Reshaping a nanobody against a VapC family toxin

The surface covered by this nanobody was a largely helical patch of a type II toxin-antitoxin VapC family toxin from Cytophagales. Aromatic and aliphatic side chains lay there among glutamates and lysines. All structures and binding effects described here came from a model, and experiments might show something different.

Target: MYLLDTNVIIDYCNSKLPIQARVYIEKLEPAISFITVIELFAGIGISKEEKTILEKFVELSLVYDKIGSDIIDTTIKIRIKSKAKLPDCIIAATAIVHNLVLLTRNVDDFKNIEGLHVINPHIL

Starting nanobody: QVQLVESGGGLVQAGGSLRLSCAASGSISNLNEMGWYRQAPGKQRELVAAITRGGRTKYADSVKGRFTISRDNAKNTVYLQMNSLKPGDTAVYYCNLLQLRSGKLYDYWGQGTQVTVSS

Modelled complex:
């Protein structure tokens, strides 16, 4: 099972992913963090059409919106050991705790986080 | 293309039960919701129940507590168990699949199955 971050979801919905990556995502059971839900809809300039598609994507996905001590503790460890921003630490911790592969275009933002498996779907 | 094959409609006495089935085949994304809509003569089609691949359900208020939607993800098949049927449940019931594919929403509909509830 895979955890998708904001840029991958946007690129999927805007048809910017290669065909191989779109098919790959459509054969997964996609998961997303509540951080990603916030980022998707807090952005400026989302059209009504884009918003409708993004809302349906979220509705059809598994959303991790409950933060337990395991995610909190893992986020703290990541934050102490890296320069990753807090939202990224929470996303990484979610993936680690739930044994998910993180799909993101920004692999460099996550590459120094121990225990995290990261894939860029644009180069599959 | 997606194809939907419905079964299970028919004539039943008030208070009785029916079970509808709908199997989906073709180019199916895991980003989908399946469900049932109904249309009585002279009325608009209305949602009866829907279920996501993850098991999240929606029900019309008029059927809540009497109807149960379920699905088998391996078979892409949705089921509607209809209990305590009333004459007001008489309608054509349509299977629906709504999916995200290539970043776009697509609706697919079955041909419908008649449910008739006699008093």
């Amino acid at each position: 099972m895979y955890l998708l971050d904001t840029n991958v979801i946007i690129d999927y919905c805007n048809s910017k992913l290669p065909i191989q990556a779109r098919v790959y995502i459509e054969k997964l059971e996609p998961a997303i963090s509540f951080i990603t839900v916030i980022e998707l809809f807090a952005g400026i300039g989302i059209s009504k059409e884009e918003k409708t598609i993004l809302e349906k994507f979220v509705e059809l996905s598994l959303v991790y919106d409950k933060i337990g001590s395991d995610i909190i503790d893992t986020t703290i460890k990541i934050r102490i050991k890296s320069k990753a921003k807090l939202p990224d630490c929470i996303i990484a911790a979610t993936a680690i705790v739930h044994n998910l592969v993180l799909l993101t275009r920004n692999v460099d933002d996550f590459k120094n986080i121990e225990g995290l498996h990261v894939i860029n779907p644009h180069i599959l | 293309q997606v194809q939907l094959v419905e079964s299970g409609g028919g004539l039943v006495q008030a208070g009785g039960s029916l079970r509808l089935s709908c199997a989906a085949s073709g180019s199916i994304s895991n980003l989908n919701e399946m469900g049932w809509y109904r249309q009585a003569p002279g009325k608009q089609r209305e949602l009866v129940a829907a279920i996501t691949r993850g098991g999240r359900t929606k029900y019309a208020d008029s059927v809540k507590g009497r109807f149960t939607i379920s699905r088998d993800n391996a078979k892409n098949t949705v089921y509607l168990q209809m209990n305590s049927l009333k004459p007001g449940d008489t309608a054509v019931y349509y299977c629906n699949l709504l999916q995200l594919r290539s970043g776009k929403l697509y609706d697919y509909w079955g041909q419908g199955t008649q449910v008739t509830v006699s008093s």

Positions were numbered sequentially along each chain, without an antibody numbering scheme. Every swap was made in the nanobody, and each candidate was built from and compared with the working design, the best one up to that point.

The first candidate changed G to L at position 103 in CDR3, where glycine grazed the target's Y12, C13, E26 and I53. Predicted affinity fell. Leucine lay against the target's Y12, S15 and R22, but the binder's S29 and L31 lost contacts, suggesting that the added bulk displaced CDR1.

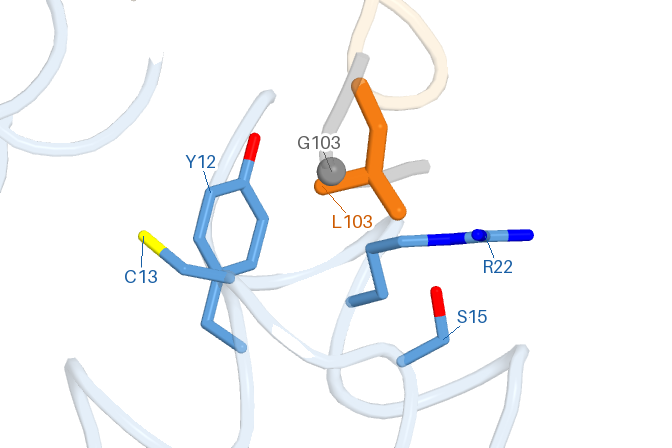
G to L at position 103 beside target Y12, C13, S15 and R22, with the old side chain gray, the new one orange and the target blue. Each close-up shows one of several predicted models, with close polar atoms joined by dashes; a bond that most other predictions lack is treated as absent in the text.

In CDR1, a swap of S to T at position 29 replaced a serine resting on the target's E26. This candidate was predicted to bind more tightly and became the working design. Threonine kept the same partner, and its extra methyl group may have improved the fit.

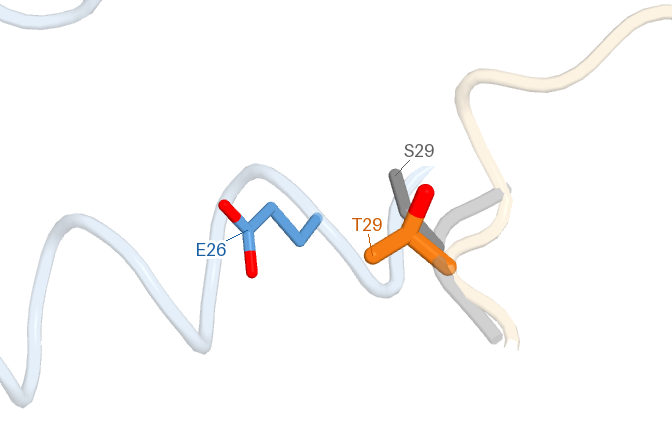
S to T at position 29, with target E26.

Two CDR3 swaps came together, L to P at position 100 and R to Q at position 101. The leucine had packed against the target's K56, F57 and L60, while the arginine only brushed Y12 and E26. Predicted affinity fell sharply. Glutamine remained peripheral, and proline touched target Y12 and L60 but missed K56 and F57. Lost hydrophobic packing or a constrained backbone was a plausible cause, though neither swap was tested alone.

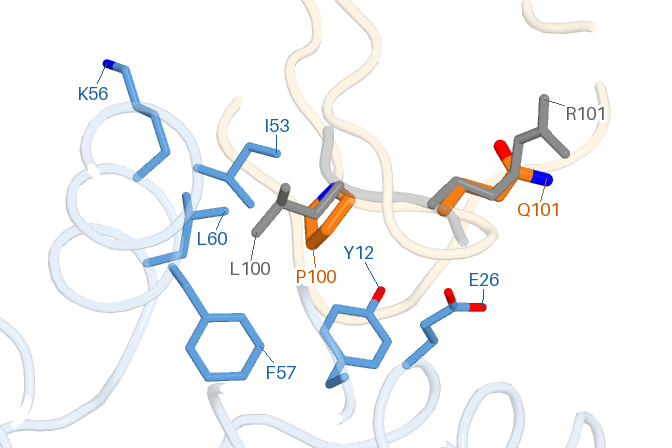
L to P at position 100 and R to Q at position 101, with target Y12, E26, I53, K56, F57 and L60.

Another CDR3 pair was L to E at position 98 and S to A at position 102. Leucine had leaned on the target's K56, and the serine backbone had hydrogen-bonded to E26. Predicted affinity held steady, so neither swap was kept. Glutamate formed a salt bridge with K56, while alanine kept the backbone bond and added contacts with target S15 and R22. The binder's L31 lost target F57, perhaps offsetting these gains.

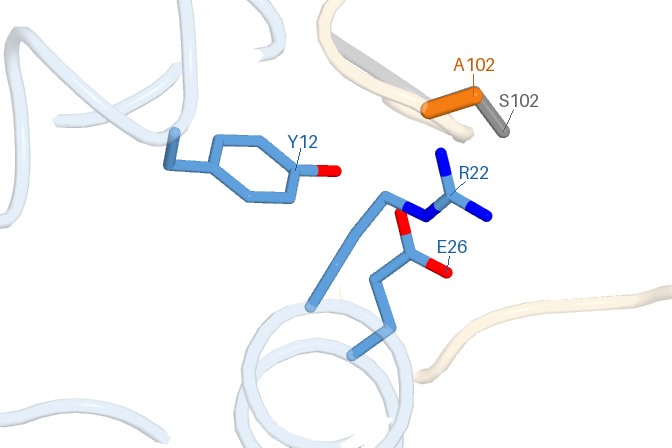
S to A at position 102, with target Y12, R22 and E26.

A swap of R to L at position 101 revisited the arginine that skimmed the target's Y12 and E26. Predicted binding was essentially unchanged, and arginine stayed. Leucine made equally little contact, so this side chain probably contributed little.

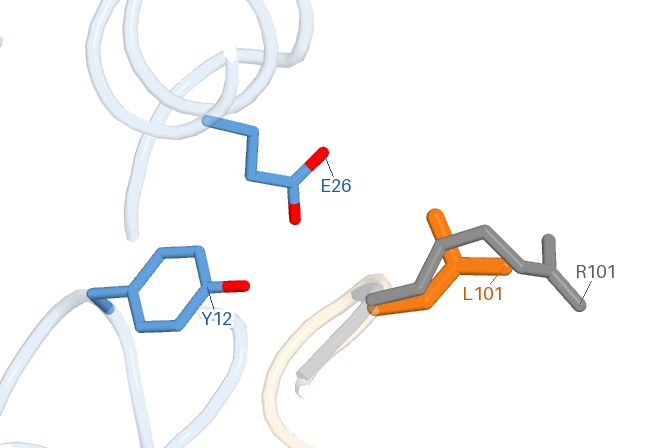
R to L at position 101, with target Y12 and E26.

The next candidate combined T to I at position 29 with N to Y at position 30. Threonine had touched the target's E26, and asparagine had made a backbone-to-backbone hydrogen bond with E26 and a bond to the K27 backbone. With predicted affinity about level, the working design stood. Isoleucine still touched E26, while tyrosine spread over target K27, L28 and E29 without those bonds, possibly trading them evenly for packing.

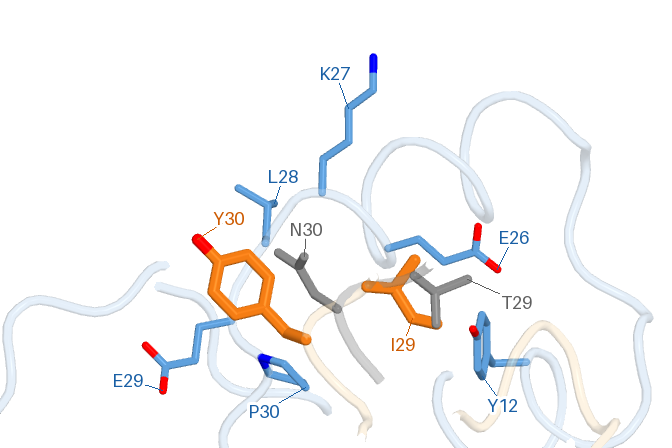
T to I at position 29 and N to Y at position 30, with target Y12 and E26 through P30.

R to N at position 53 in CDR2 was paired with L to D at position 98. Arginine had formed a salt bridge with the target's E29, and leucine had contacted K56. Predicted affinity rose, and both swaps entered the working design. Aspartate formed a salt bridge with K56. Asparagine hardly reached E29, but the binder's G54 backbone now bonded to it, and the binder's R56 bonded to the target's L60 backbone. CDR2 may have settled closer, though the credit could not be divided between the swaps.

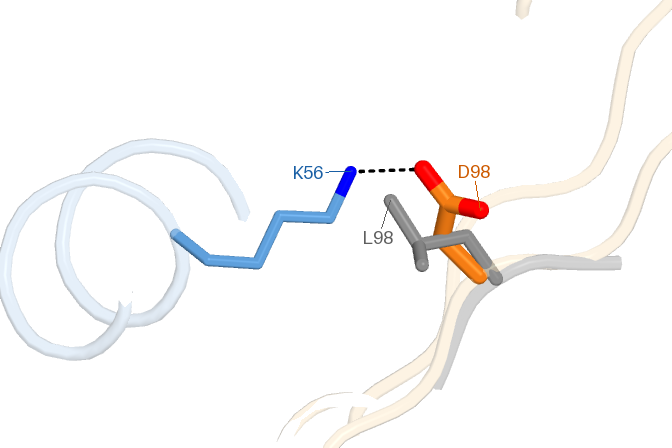
L to D at position 98, with target K56.

N to D at position 30 altered the asparagine bonded to the backbones of target E26 and K27. The candidate was predicted to bind far more weakly. The E26 bond survived, but the K27 bond disappeared, as did the link from binder G54 to target E29. Aspartate lacks asparagine's hydrogen-donating amide group, and its charge probably suited the nearby glutamates poorly.

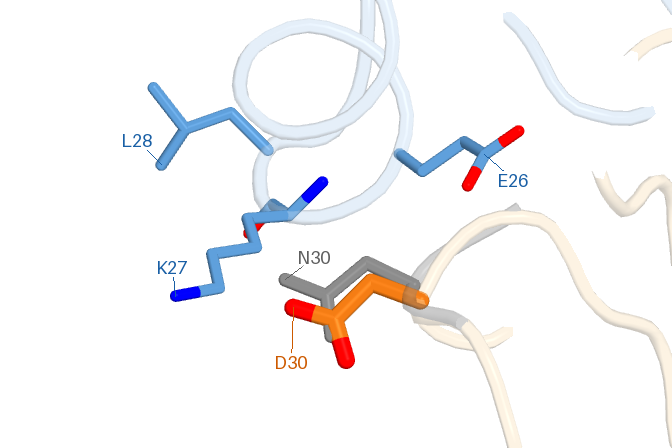
N to D at position 30, with target E26, K27 and L28.

In CDR3, Q to L at position 99 replaced a glutamine with no lasting target contact. Predicted affinity fell. Leucine found no partner either, and binder G54 lost its bond to target E29, an indirect effect that the contacts did not explain.

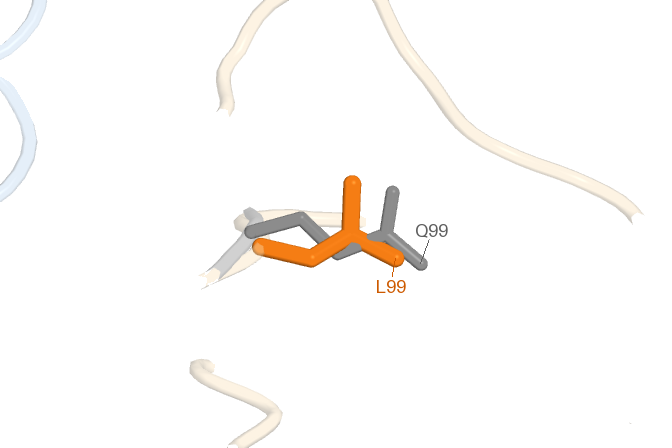
Q to L at position 99, with no target residue near enough to draw.

L to T at position 31 came with R to A at position 56. The CDR1 leucine had nestled against the target's Y12, E26 and P30. The CDR2 arginine had formed a salt bridge with target E29 and bonded to the L60 and S61 backbones. Predicted affinity dropped steeply, and the model could not place the nanobody reliably. Losing either the hydrophobic anchor or the long hydrogen-bond donor might have been responsible.

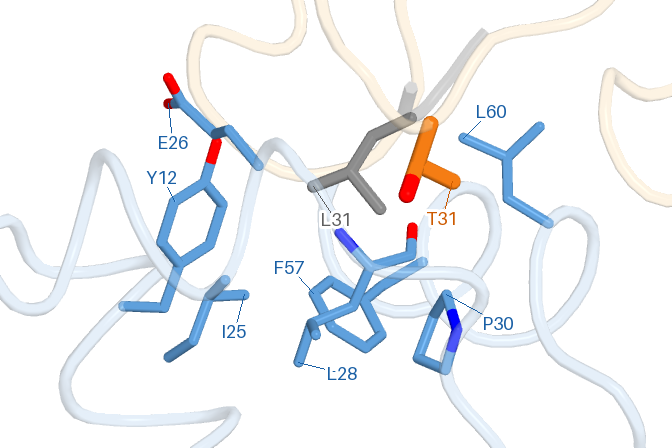
L to T at position 31, overlaid on the earlier pose, with target Y12, I25, E26, L28, P30, F57 and L60.

T to V at position 29 removed the hydroxyl from the residue touching the target's E26. Much weaker binding was predicted. Valine still touched E26, so the contacts offered no explanation. The hydroxyl may have mattered, although isoleucine, which also lacks one, had been tolerated alongside tyrosine at position 30.

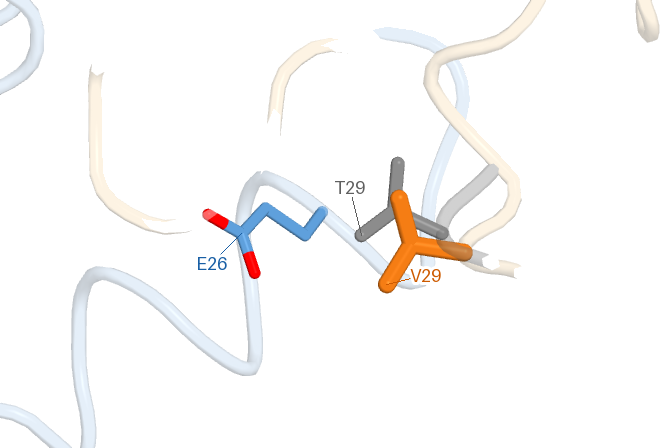
T to V at position 29, with target E26.

A further candidate joined E to V at position 33 in CDR1 with D to W at position 98. Both acidic residues had formed salt bridges with the target's K56, but the glutamate also sat near the like-charged E59. Predicted affinity rose, making this the working design. Valine met target L60, tryptophan covered K56, E59 and L60, and the binder's L31 also reached L60. Together, broader nonpolar packing and less repulsion apparently outweighed the lost salt bridges, including one between binder K58 and target E59.

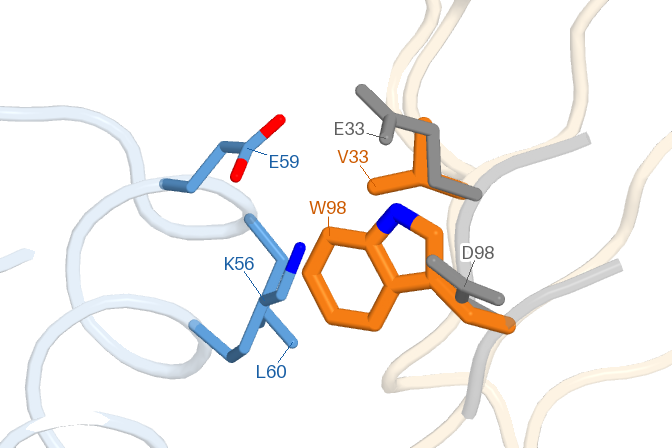
E to V at position 33 and D to W at position 98, with target K56, E59 and L60.

N to W at position 30 accompanied S to Y at position 102. Asparagine had bonded to the target's E26 and K27, and serine to Y12, R22 and E26. Predicted affinity fell a long way. Tryptophan spanned target K27 through P30 without the K27 bond, while tyrosine reached I19 but gave up Y12 and R22. Binder V33 and T52 also left target L60, suggesting that the large rings shifted the nanobody.

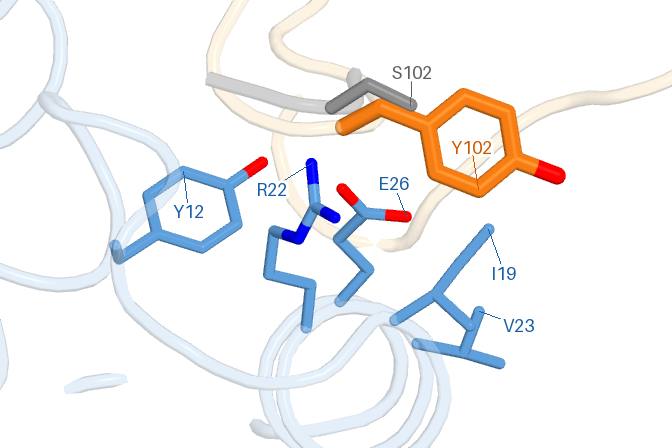
S to Y at position 102, with target Y12, I19, R22, V23 and E26.

T to Q at position 29 lengthened the side chain lying against the target's E26. This candidate was predicted to bind much more weakly. Glutamine held no stable contact, and the binder's N30 lost its backbone bond to E26, so CDR1 had probably loosened.

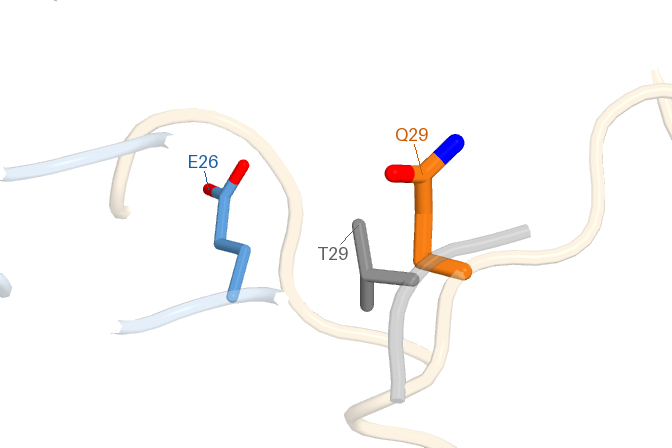
T to Q at position 29, with target E26.

N to Y at position 30 returned, now with G to D at position 54 in CDR2. Asparagine had bonded to the target's E26 and K27, and the glycine backbone to E29. Predicted affinity declined sharply. Tyrosine lost the K27 bond, aspartate brought negative charge against E29, and binder L31, V33 and T52 all left target L60. Repulsion was a likely contributor, since this tyrosine had been tolerated in another pairing.

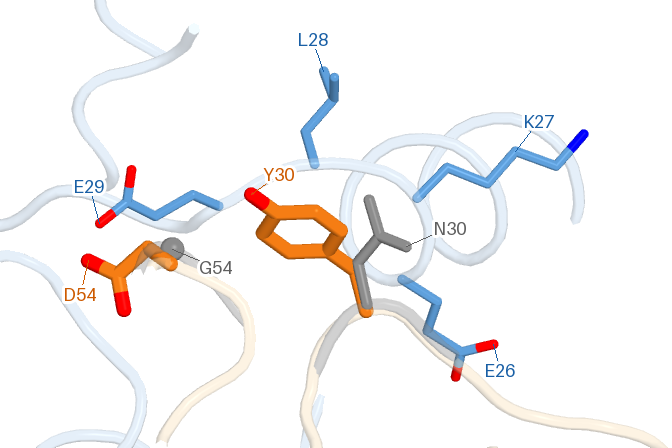
N to Y at position 30 and G to D at position 54, with target E26 through E29.

L to I at position 31 was combined with R to N at position 56. Leucine had contacted the target's Y12, E26, P30 and L60, while arginine had bonded to the L60 and S61 backbones and rested on S61 and L62. Far weaker binding was predicted, and the placement of the nanobody was uncertain. Isoleucine's different branching or asparagine's shorter reach could have been the cause.

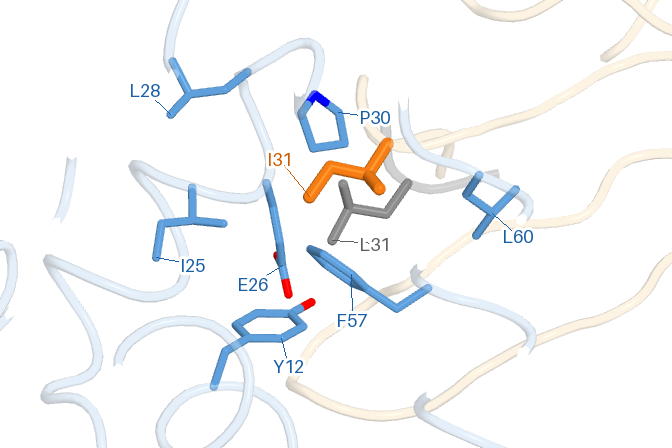
L to I at position 31, overlaid on the earlier pose, with target Y12, I25, E26, L28, P30, F57 and L60.

The best design carried S to T at position 29, E to V at position 33, R to N at position 53 and L to W at position 98. It had a confidently modelled interface and was predicted to bind far more tightly than the starting nanobody.

Final nanobody: QVQLVESGGGLVQAGGSLRLSCAASGSITNLNVMGWYRQAPGKQRELVAAITNGGRTKYADSVKGRFTISRDNAKNTVYLQMNSLKPGDTAVYYCNLWQLRSGKLYDYWGQGTQVTVSS

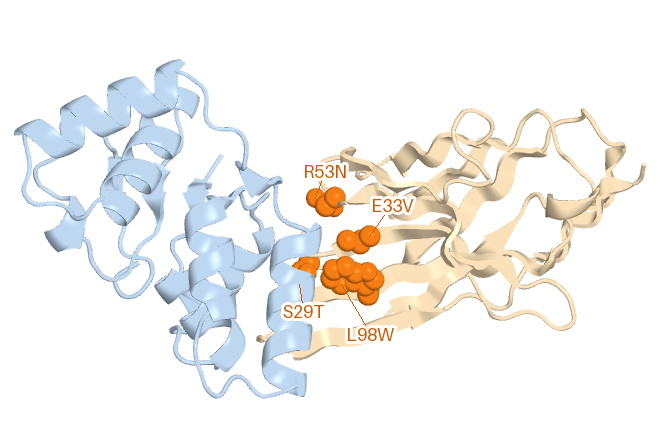
The final complex, with the target pale blue, the binder pale orange and the side chains changed from the start as orange spheres.

For this target, the predictions favored nonpolar cover over its Y12, P30, F57 and L60, supplied by binder L31, V33, W98 and L100. Around that core they favored compact polar residues: binder T29 and N30 along target E26 and K27, N53 at E29, and S102 at R22. Glycines at binder positions 54 and 103 offered backbone hydrogen bonds, and the long binder R56 reached the target's L60 and S61 backbones. Several of these preferences rested on paired swaps, and binder L31 and R56 were only ever changed together.

The predictions argued against negative charge at binder positions 30 and 54, bulk at 103, valine or glutamine at 29 and leucine at 99. Paired swaps also cast doubt on proline at 100 and large rings at 30 and 102. Added contacts tended to bring no predicted gain when they cost the nanobody its existing hydrogen bonds or hydrophobic packing.